# Reviewing an antibody Fv against a Nocardiaceae DUF488 family protein

The binder covers a mixed surface of this DUF488 family protein, where helices, a strand and loops present acidic and basic side chains beside nonpolar ones. All structures and binding effects here are computed, not measured.

Target sequence: MKRRKIVVERIYEQSGSENAVRLLVDRLWPRGIRRDELSFDDWAKELAPSSELRKWYGHDTTRFDTFSARYRAELDARPVREYLARVTPAADPHPIVLLTASKDLTHSHASVLADYLRTMV

Starting Fv: VH: EVQLVQSGAEVKKPGSSVKVSCKASGGRFRRYSFSWVRQAPGQGLEWMGVIRTLFRTANYAQKFQGRVTITADESTSTAYMELSSLRSEDTAVYYCARGRLLELTFYSWGQGTLVTVSS VL: NFMLTQPHSVSESPGKTVTISCTRSSGSIEIYSVQWYQQRPGSAPTTVIYEGDERASGVPDRFSGSIDSSSNSASLTISGLKTEDEADYYCQSNEGFGPNGVFGGGTKLTVL

Backbone model:
Amino acid sequence: MKRRKIVVERIYEQSGSENAVRLLVDRLWPRGIRRDELSFDDWAKELAPSSELRKWYGHDTTRFDTFSARYRAELDARPVREYLARVTPAADPHPIVLLTASKDLTHSHASVLADYLRTMV
Amino acid sequence: EVQLVQSGAEVKKPGSSVKVSCKASGGRFRRYSFSWVRQAPGQGLEWMGVIRTLFRTANYAQKFQGRVTITADESTSTAYMELSSLRSEDTAVYYCARGRLLELTFYSWGQGTLVTVSS
Amino acid sequence: NFMLTQPHSVSESPGKTVTISCTRSSGSIEIYSVQWYQQRPGSAPTTVIYEGDERASGVPDRFSGSIDSSSNSASLTISGLKTEDEADYYCQSNEGFGPNGVFGGGTKLTVL
């Protein structure tokens, strides 16, 4: 089987892939967006950083390497494989889009999560 | 504006089947799930199952496994629920409810379809 | 498998505040979203609260939802109670994507 395609997109700039499973991976709901206005399939709060880690990081990119290591440790303690099996069944696999409100995708938790998930699929 | 319009009331004999339709307007049909929820007279709400339209896969509550079939037709934006081997206990109002593809959070409900099972 | 437990009935006078509880038997109520639905006699249900605390479109500000992690419960609070609020109220939750759409038994609210 080919590896699943996993991409990160900003919620404001979605490409519109019709076959992808779209997961909102922010812990907090995006400001200025009504619940019914955002195109996503699941709000995957289980995959988001803890509130403590999110607040500690505070968009400070000088902390990114430490953030990434701590976030991966949080994910290691969660049933991430079980979650993936629930949201993208192996019998009918689809690409995964990770959605975030973060402006800097390079230094966002969503990019760390994308790399983490790629090691599992 | 989201609207879910269900087919009309039905009277059925025990042992027969019923198929209820739920036509959806508004939004992109493929990005939603459609659940069926029933309510017997004087009773609470009972979830029966869901179809997730993108995957064309249905999941059913254990109580109805083997008797219920939930389907969707993207070309007509219509979800269906078929319940077979009807019993008098199946007399209920049947509702369709719409949520996001992977959520069982219902923010739109159909008007309900009364199914009466009597001899 | 899990259950949602609601009181069978509650009553309160117009203008007062009522709170309806919903306790989840297993799995964290913070992780698995909780919804509240209102059903007036003879009508289809309508959605009041999403995700524990988000009001549905058109729902008055006097309806609010909350989550209490320590008791693993959700609450629907209706302030400034009106006679039109007399209805059955159901909480609902799930275990993610699976076939576990579970309703509470419902709470009949009487406004006297």

Binder residues are marked HC (heavy chain) or LC (light chain), and unmarked residues belong to the target. Numbering runs sequentially along each chain. Each variant is built on the reference, the best design so far.

## 1. HC arginine 30 to threonine and HC phenylalanine 55 to arginine

In this variant, the predicted interaction with the target is greatly weakened. In the reference, HC Arg30 hydrogen-bonds to Asn19, and HC Phe55 rests against Val21, Pro89 and His94. The variant cannot be placed reliably. A charge may suit that largely nonpolar patch poorly, but either change could be responsible.

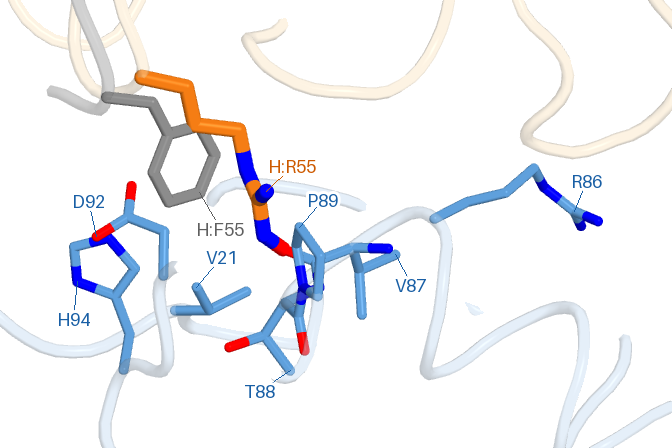
HC phenylalanine 55 to arginine, with the old side chain gray, the new one orange, and target residues including Val21, Pro89 and His94 blue. In every panel, a dashed line is a polar contact in that particular model; the text follows the consensus of the predictions, so the two can differ.

## 2. HC phenylalanine 55 to leucine

For the binder carrying this change, the predicted association is strongly favored over the reference. Leucine keeps the His94 contact and trades Val21 and Pro89 for Val87, while HC Thr57 takes up Pro89. A smaller, branched side chain may let the loop settle more closely. This variant becomes the reference.

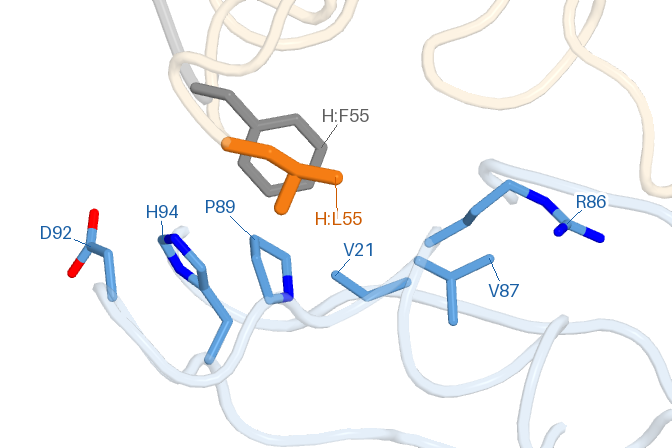
HC phenylalanine 55 to leucine, near Val21, Val87, Pro89 and His94.

## 3. HC leucine 55 to tyrosine and LC tyrosine 32 to arginine

With these changes, predicted binding suffers badly. HC Tyr55 retains Val87 and His94, adds Val21 and Pro89, and hydrogen-bonds to the Val87 backbone. LC position 32 only grazes Glu46, before and after. The added contacts do not explain the loss, and neither change is carried forward.

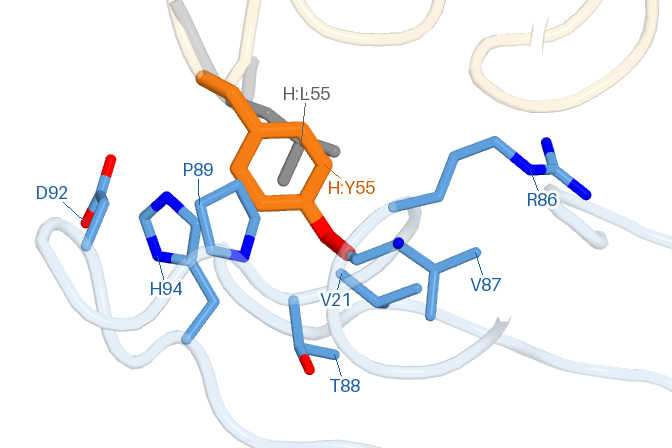
HC leucine 55 to tyrosine, near Val21, Val87, Pro89 and His94.

## 4. HC leucine 54 to glutamine and LC phenylalanine 97 to serine

As modeled, this pair appears to impair binding. HC position 54 exchanges packing against His94 for a hydrogen bond to the Glu18 backbone, and HC Leu55 loses Val87. LC Phe97 lies against Glu46, Pro79 and Tyr83, with its backbone hydrogen-bonded to Arg86, whereas serine makes only glancing contacts. Lost nonpolar packing at either site is a plausible cause, and the reference stands.

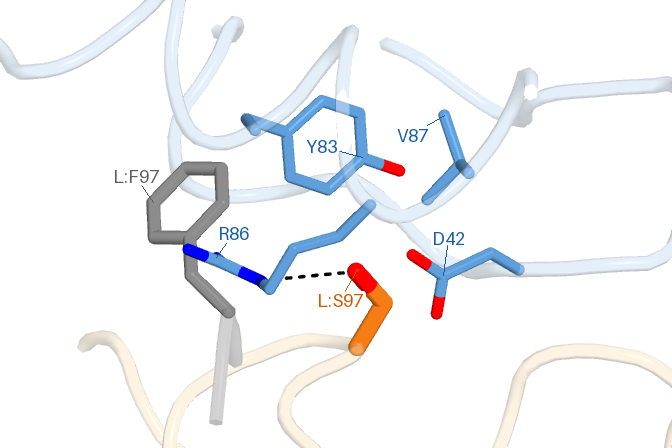
LC phenylalanine 97 to serine, near Asp42, Tyr83, Arg86 and Val87, with the old binder overlaid on the new pose.

## 5. HC leucine 101 to lysine and HC leucine 102 to arginine

In this variant, the computed interaction is much weaker. Both reference leucines sit against Asp41. HC Leu102 also contacts Asp42 and Val87 and shares a backbone-to-backbone hydrogen bond with Asp41. Positive charges might seem natural beside two aspartates, yet no dependable pose emerges, suggesting that fit matters more here than opposite charge. Both leucines stay.

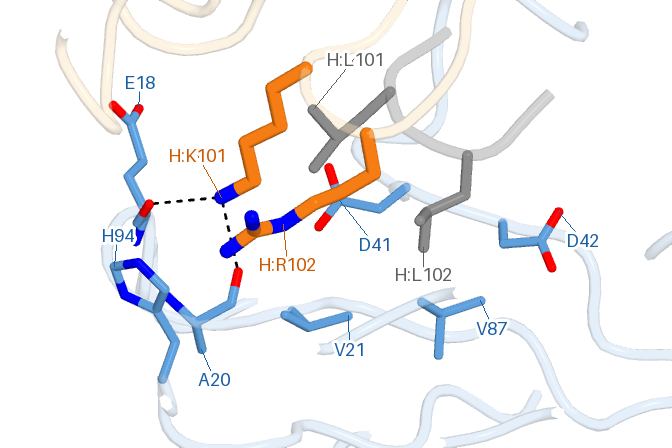
HC leucine 101 to lysine and HC leucine 102 to arginine, near Asp41, Asp42 and Val87.

## 6. HC threonine 105 to valine

For the binder carrying this change, the predicted association is on par with the reference. Neither of these similarly sized side chains makes lasting contact with the target. Contacts gained elsewhere, with Phe40 and Arg35, bring no clear benefit, so threonine stays.

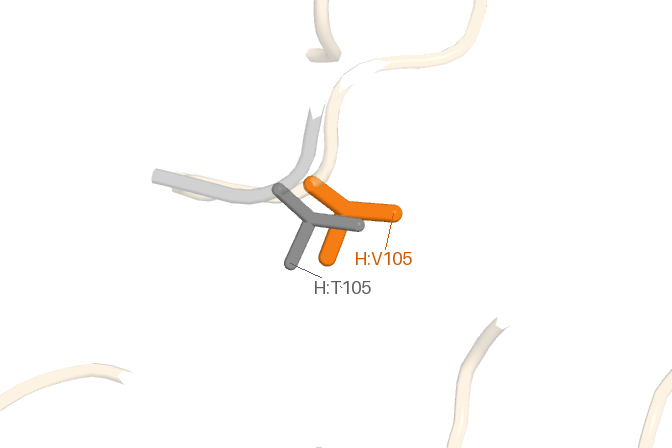
HC threonine 105 to valine, with no target residue near enough to show.

## 7. HC leucine 54 to asparagine and LC glycine 96 to isoleucine

Here, predicted binding suffers severely. In the reference, HC Leu54 leans on His94 and LC Gly96 just brushes Arg86, while the variant's placement is uncertain. Asparagine may give up useful packing, or isoleucine may strain a loop that needs glycine's flexibility. Neither is kept.

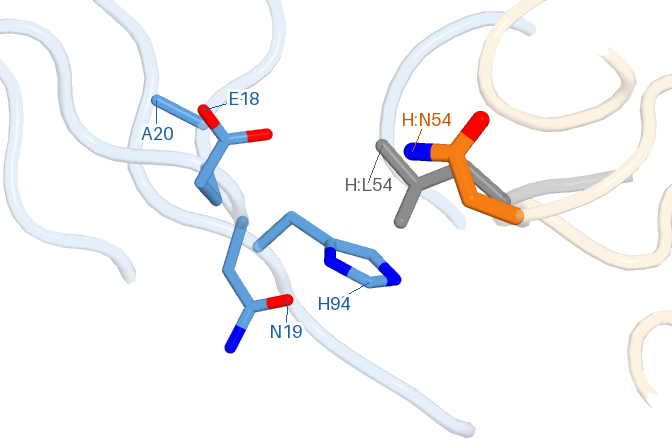
HC leucine 54 to asparagine, near Glu18, Asn19, Ala20 and His94, with the variant overlaid on the reference pose.

## 8. HC leucine 102 to arginine and LC phenylalanine 97 to aspartate

In the model, these changes appear to impair binding greatly. They put charges in place of nonpolar side chains that rest on the target, HC Leu102 at Asp41, Asp42 and Val87, and LC Phe97 at Glu46, Pro79 and Tyr83. No reliable pose results, and the two effects cannot be separated. The reference is unchanged.

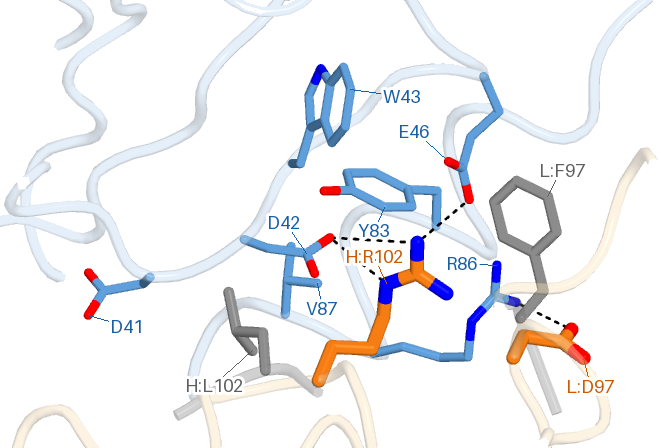
HC leucine 102 to arginine and LC phenylalanine 97 to aspartate, near Asp41, Asp42, Glu46, Tyr83 and Val87.

## 9. HC arginine 52 to alanine and LC serine 33 to leucine

In this variant, the predicted interaction is strengthened. LC Ser33 has no stable contact, but leucine reaches Trp43 and Lys45, whose ring and aliphatic stem offer nonpolar surface. LC Ile31 also gains Arg27, and LC Pro99 gains Arg86. HC position 52 has no persistent contact in either form. The new packing is a likely contributor, although removing the arginine could help indirectly. Both changes enter the reference.

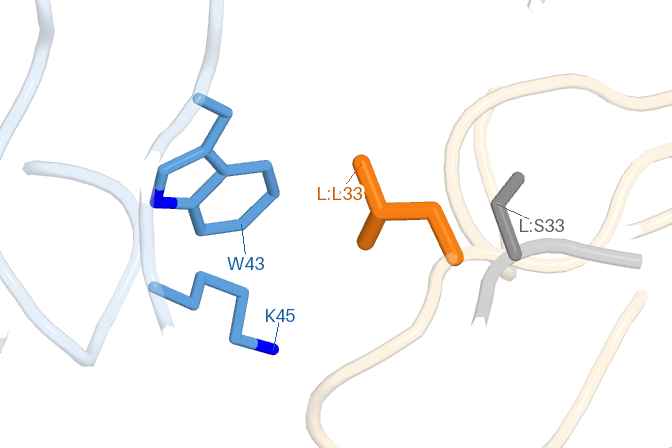
LC serine 33 to leucine, beside Trp43 and Lys45.

## 10. HC leucine 104 to phenylalanine and LC glutamate 54 to glutamine

For the binder carrying this pair, the predicted association is disfavored relative to the reference. HC position 104 goes from no consistent contact to skimming Arg86. LC Gln54 still lies along Arg35, but the salt bridges to that arginine from LC positions 53 and 54 disappear, and LC Leu33 loses Trp43. This variant alone cannot apportion the loss, and it is set aside.

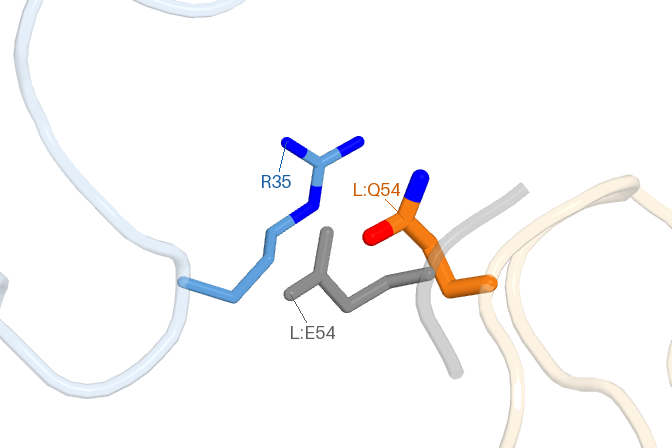
LC glutamate 54 to glutamine, beside Arg35.

## 11. LC glutamate 54 to glutamine

With this change alone, predicted binding is essentially unaffected. Glutamine keeps the packing against Arg35 while both salt bridges again disappear, and the LC Gly96 backbone gains a hydrogen bond to Arg86. The charge therefore seems dispensable, which points toward HC Phe104 as the trouble in variant 10. The reference keeps glutamate.

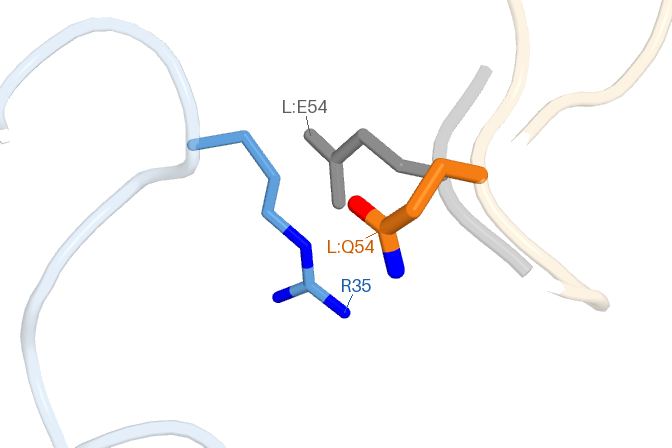
LC glutamate 54 to glutamine, shown with Arg35.

## 12. HC leucine 104 to phenylalanine and HC threonine 105 to valine

Modeled together, these changes appear to impair binding. HC Phe104 again skims Arg86, and HC position 105 still lacks a regular contact. LC Asp53 loses its salt bridge to Arg35, and LC Phe97 its backbone hydrogen bond to Arg86. Since valine alone is neutral on an earlier reference, the bulky phenylalanine is the likelier cause, perhaps by displacing neighboring loops. Neither change is retained.

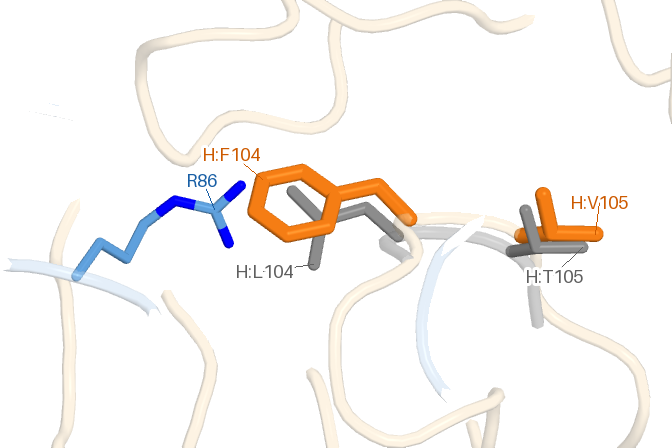
HC leucine 104 to phenylalanine and HC threonine 105 to valine, shown with Arg86.

## 13. HC glutamate 103 to glycine

In this variant, the predicted interaction is preserved. Glutamate sits near the like-charged Asp42, whereas glycine only lightly touches Asp41, Asp42 and Arg86. HC Leu102 loses its packing against Asp41, which may offset any relief from repulsion. The reference stays.

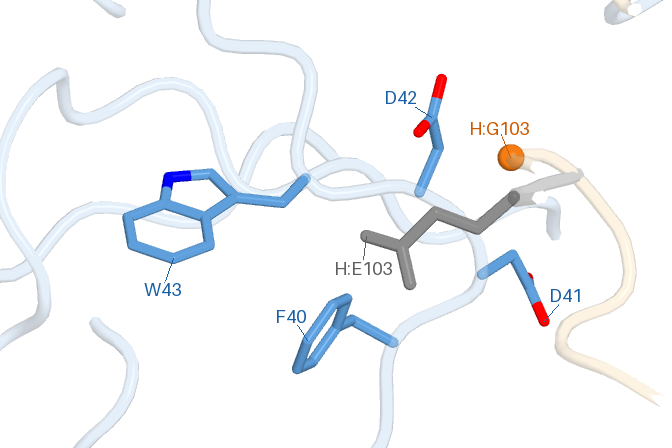
HC glutamate 103 to glycine, near Phe40, Asp41, Asp42 and Trp43.

## 14. LC glutamate 54 to aspartate

For the binder carrying this change, the predicted association is less favorable than the reference's. Aspartate keeps the charge but is one carbon shorter and scarcely reaches Arg35, losing both packing and salt bridge. LC Asp53 also loses its bridge, and LC Ile31 loses Arg27. Because glutamine is tolerated, reach appears to matter more than charge. Glutamate stays.

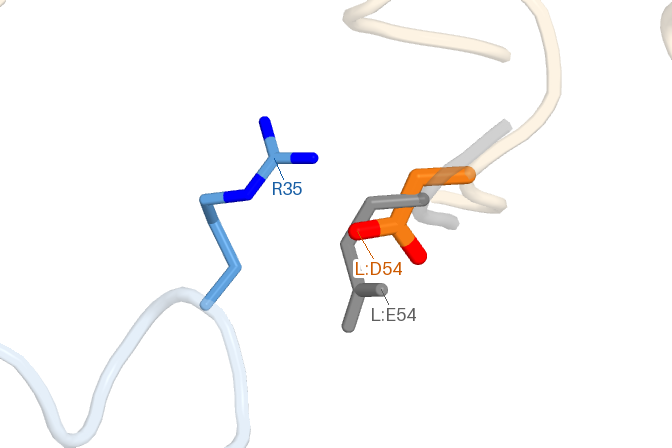
LC glutamate 54 to aspartate, beside Arg35.

## The resulting design and the target's preferences

The best design is variant 9, predicted to bind far better than the starting Fv. It carries HC phenylalanine 55 to leucine, HC arginine 52 to alanine and LC serine 33 to leucine.

Final Fv: VH: EVQLVQSGAEVKKPGSSVKVSCKASGGRFRRYSFSWVRQAPGQGLEWMGVIATLLRTANYAQKFQGRVTITADESTSTAYMELSSLRSEDTAVYYCARGRLLELTFYSWGQGTLVTVSS VL: NFMLTQPHSVSESPGKTVTISCTRSSGSIEIYLVQWYQQRPGSAPTTVIYEGDERASGVPDRFSGSIDSSSNSASLTISGLKTEDEADYYCQSNEGFGPNGVFGGGTKLTVL

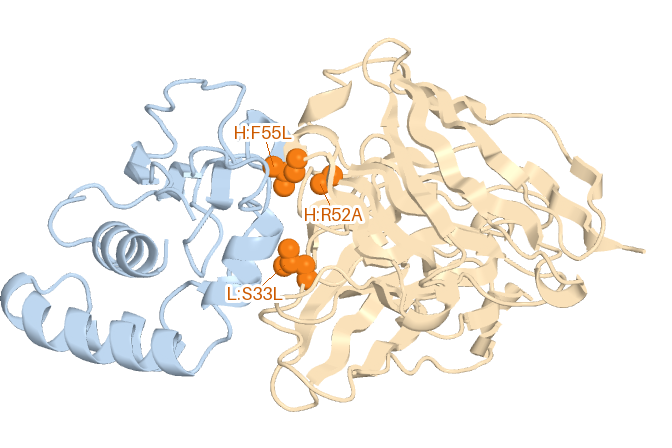
The whole final complex, with the target pale blue, the binder pale orange and side chains that differ from the start as orange spheres.

The predictions favor well-fitted nonpolar side chains, even on this highly charged surface. The clearest case is leucine at HC 55, against Val87 and His94. Paired changes also support leucines at HC 54 by His94, at HC 101 and 102 by Asp41, and at LC 33 by Trp43 and Lys45, along with phenylalanine at LC 97 by Pro79 and Tyr83. LC 54 does best with enough length to lie along Arg35, as glutamate or glutamine. The modeled salt bridges from HC Arg31 to Asp41, HC Arg56 to Asp92 and LC Glu51 to Arg35 remain untested.

The predictions argue against shortening LC 54 and, on the evidence of paired changes, against phenylalanine at HC 104 or polar and charged replacements at the nonpolar positions.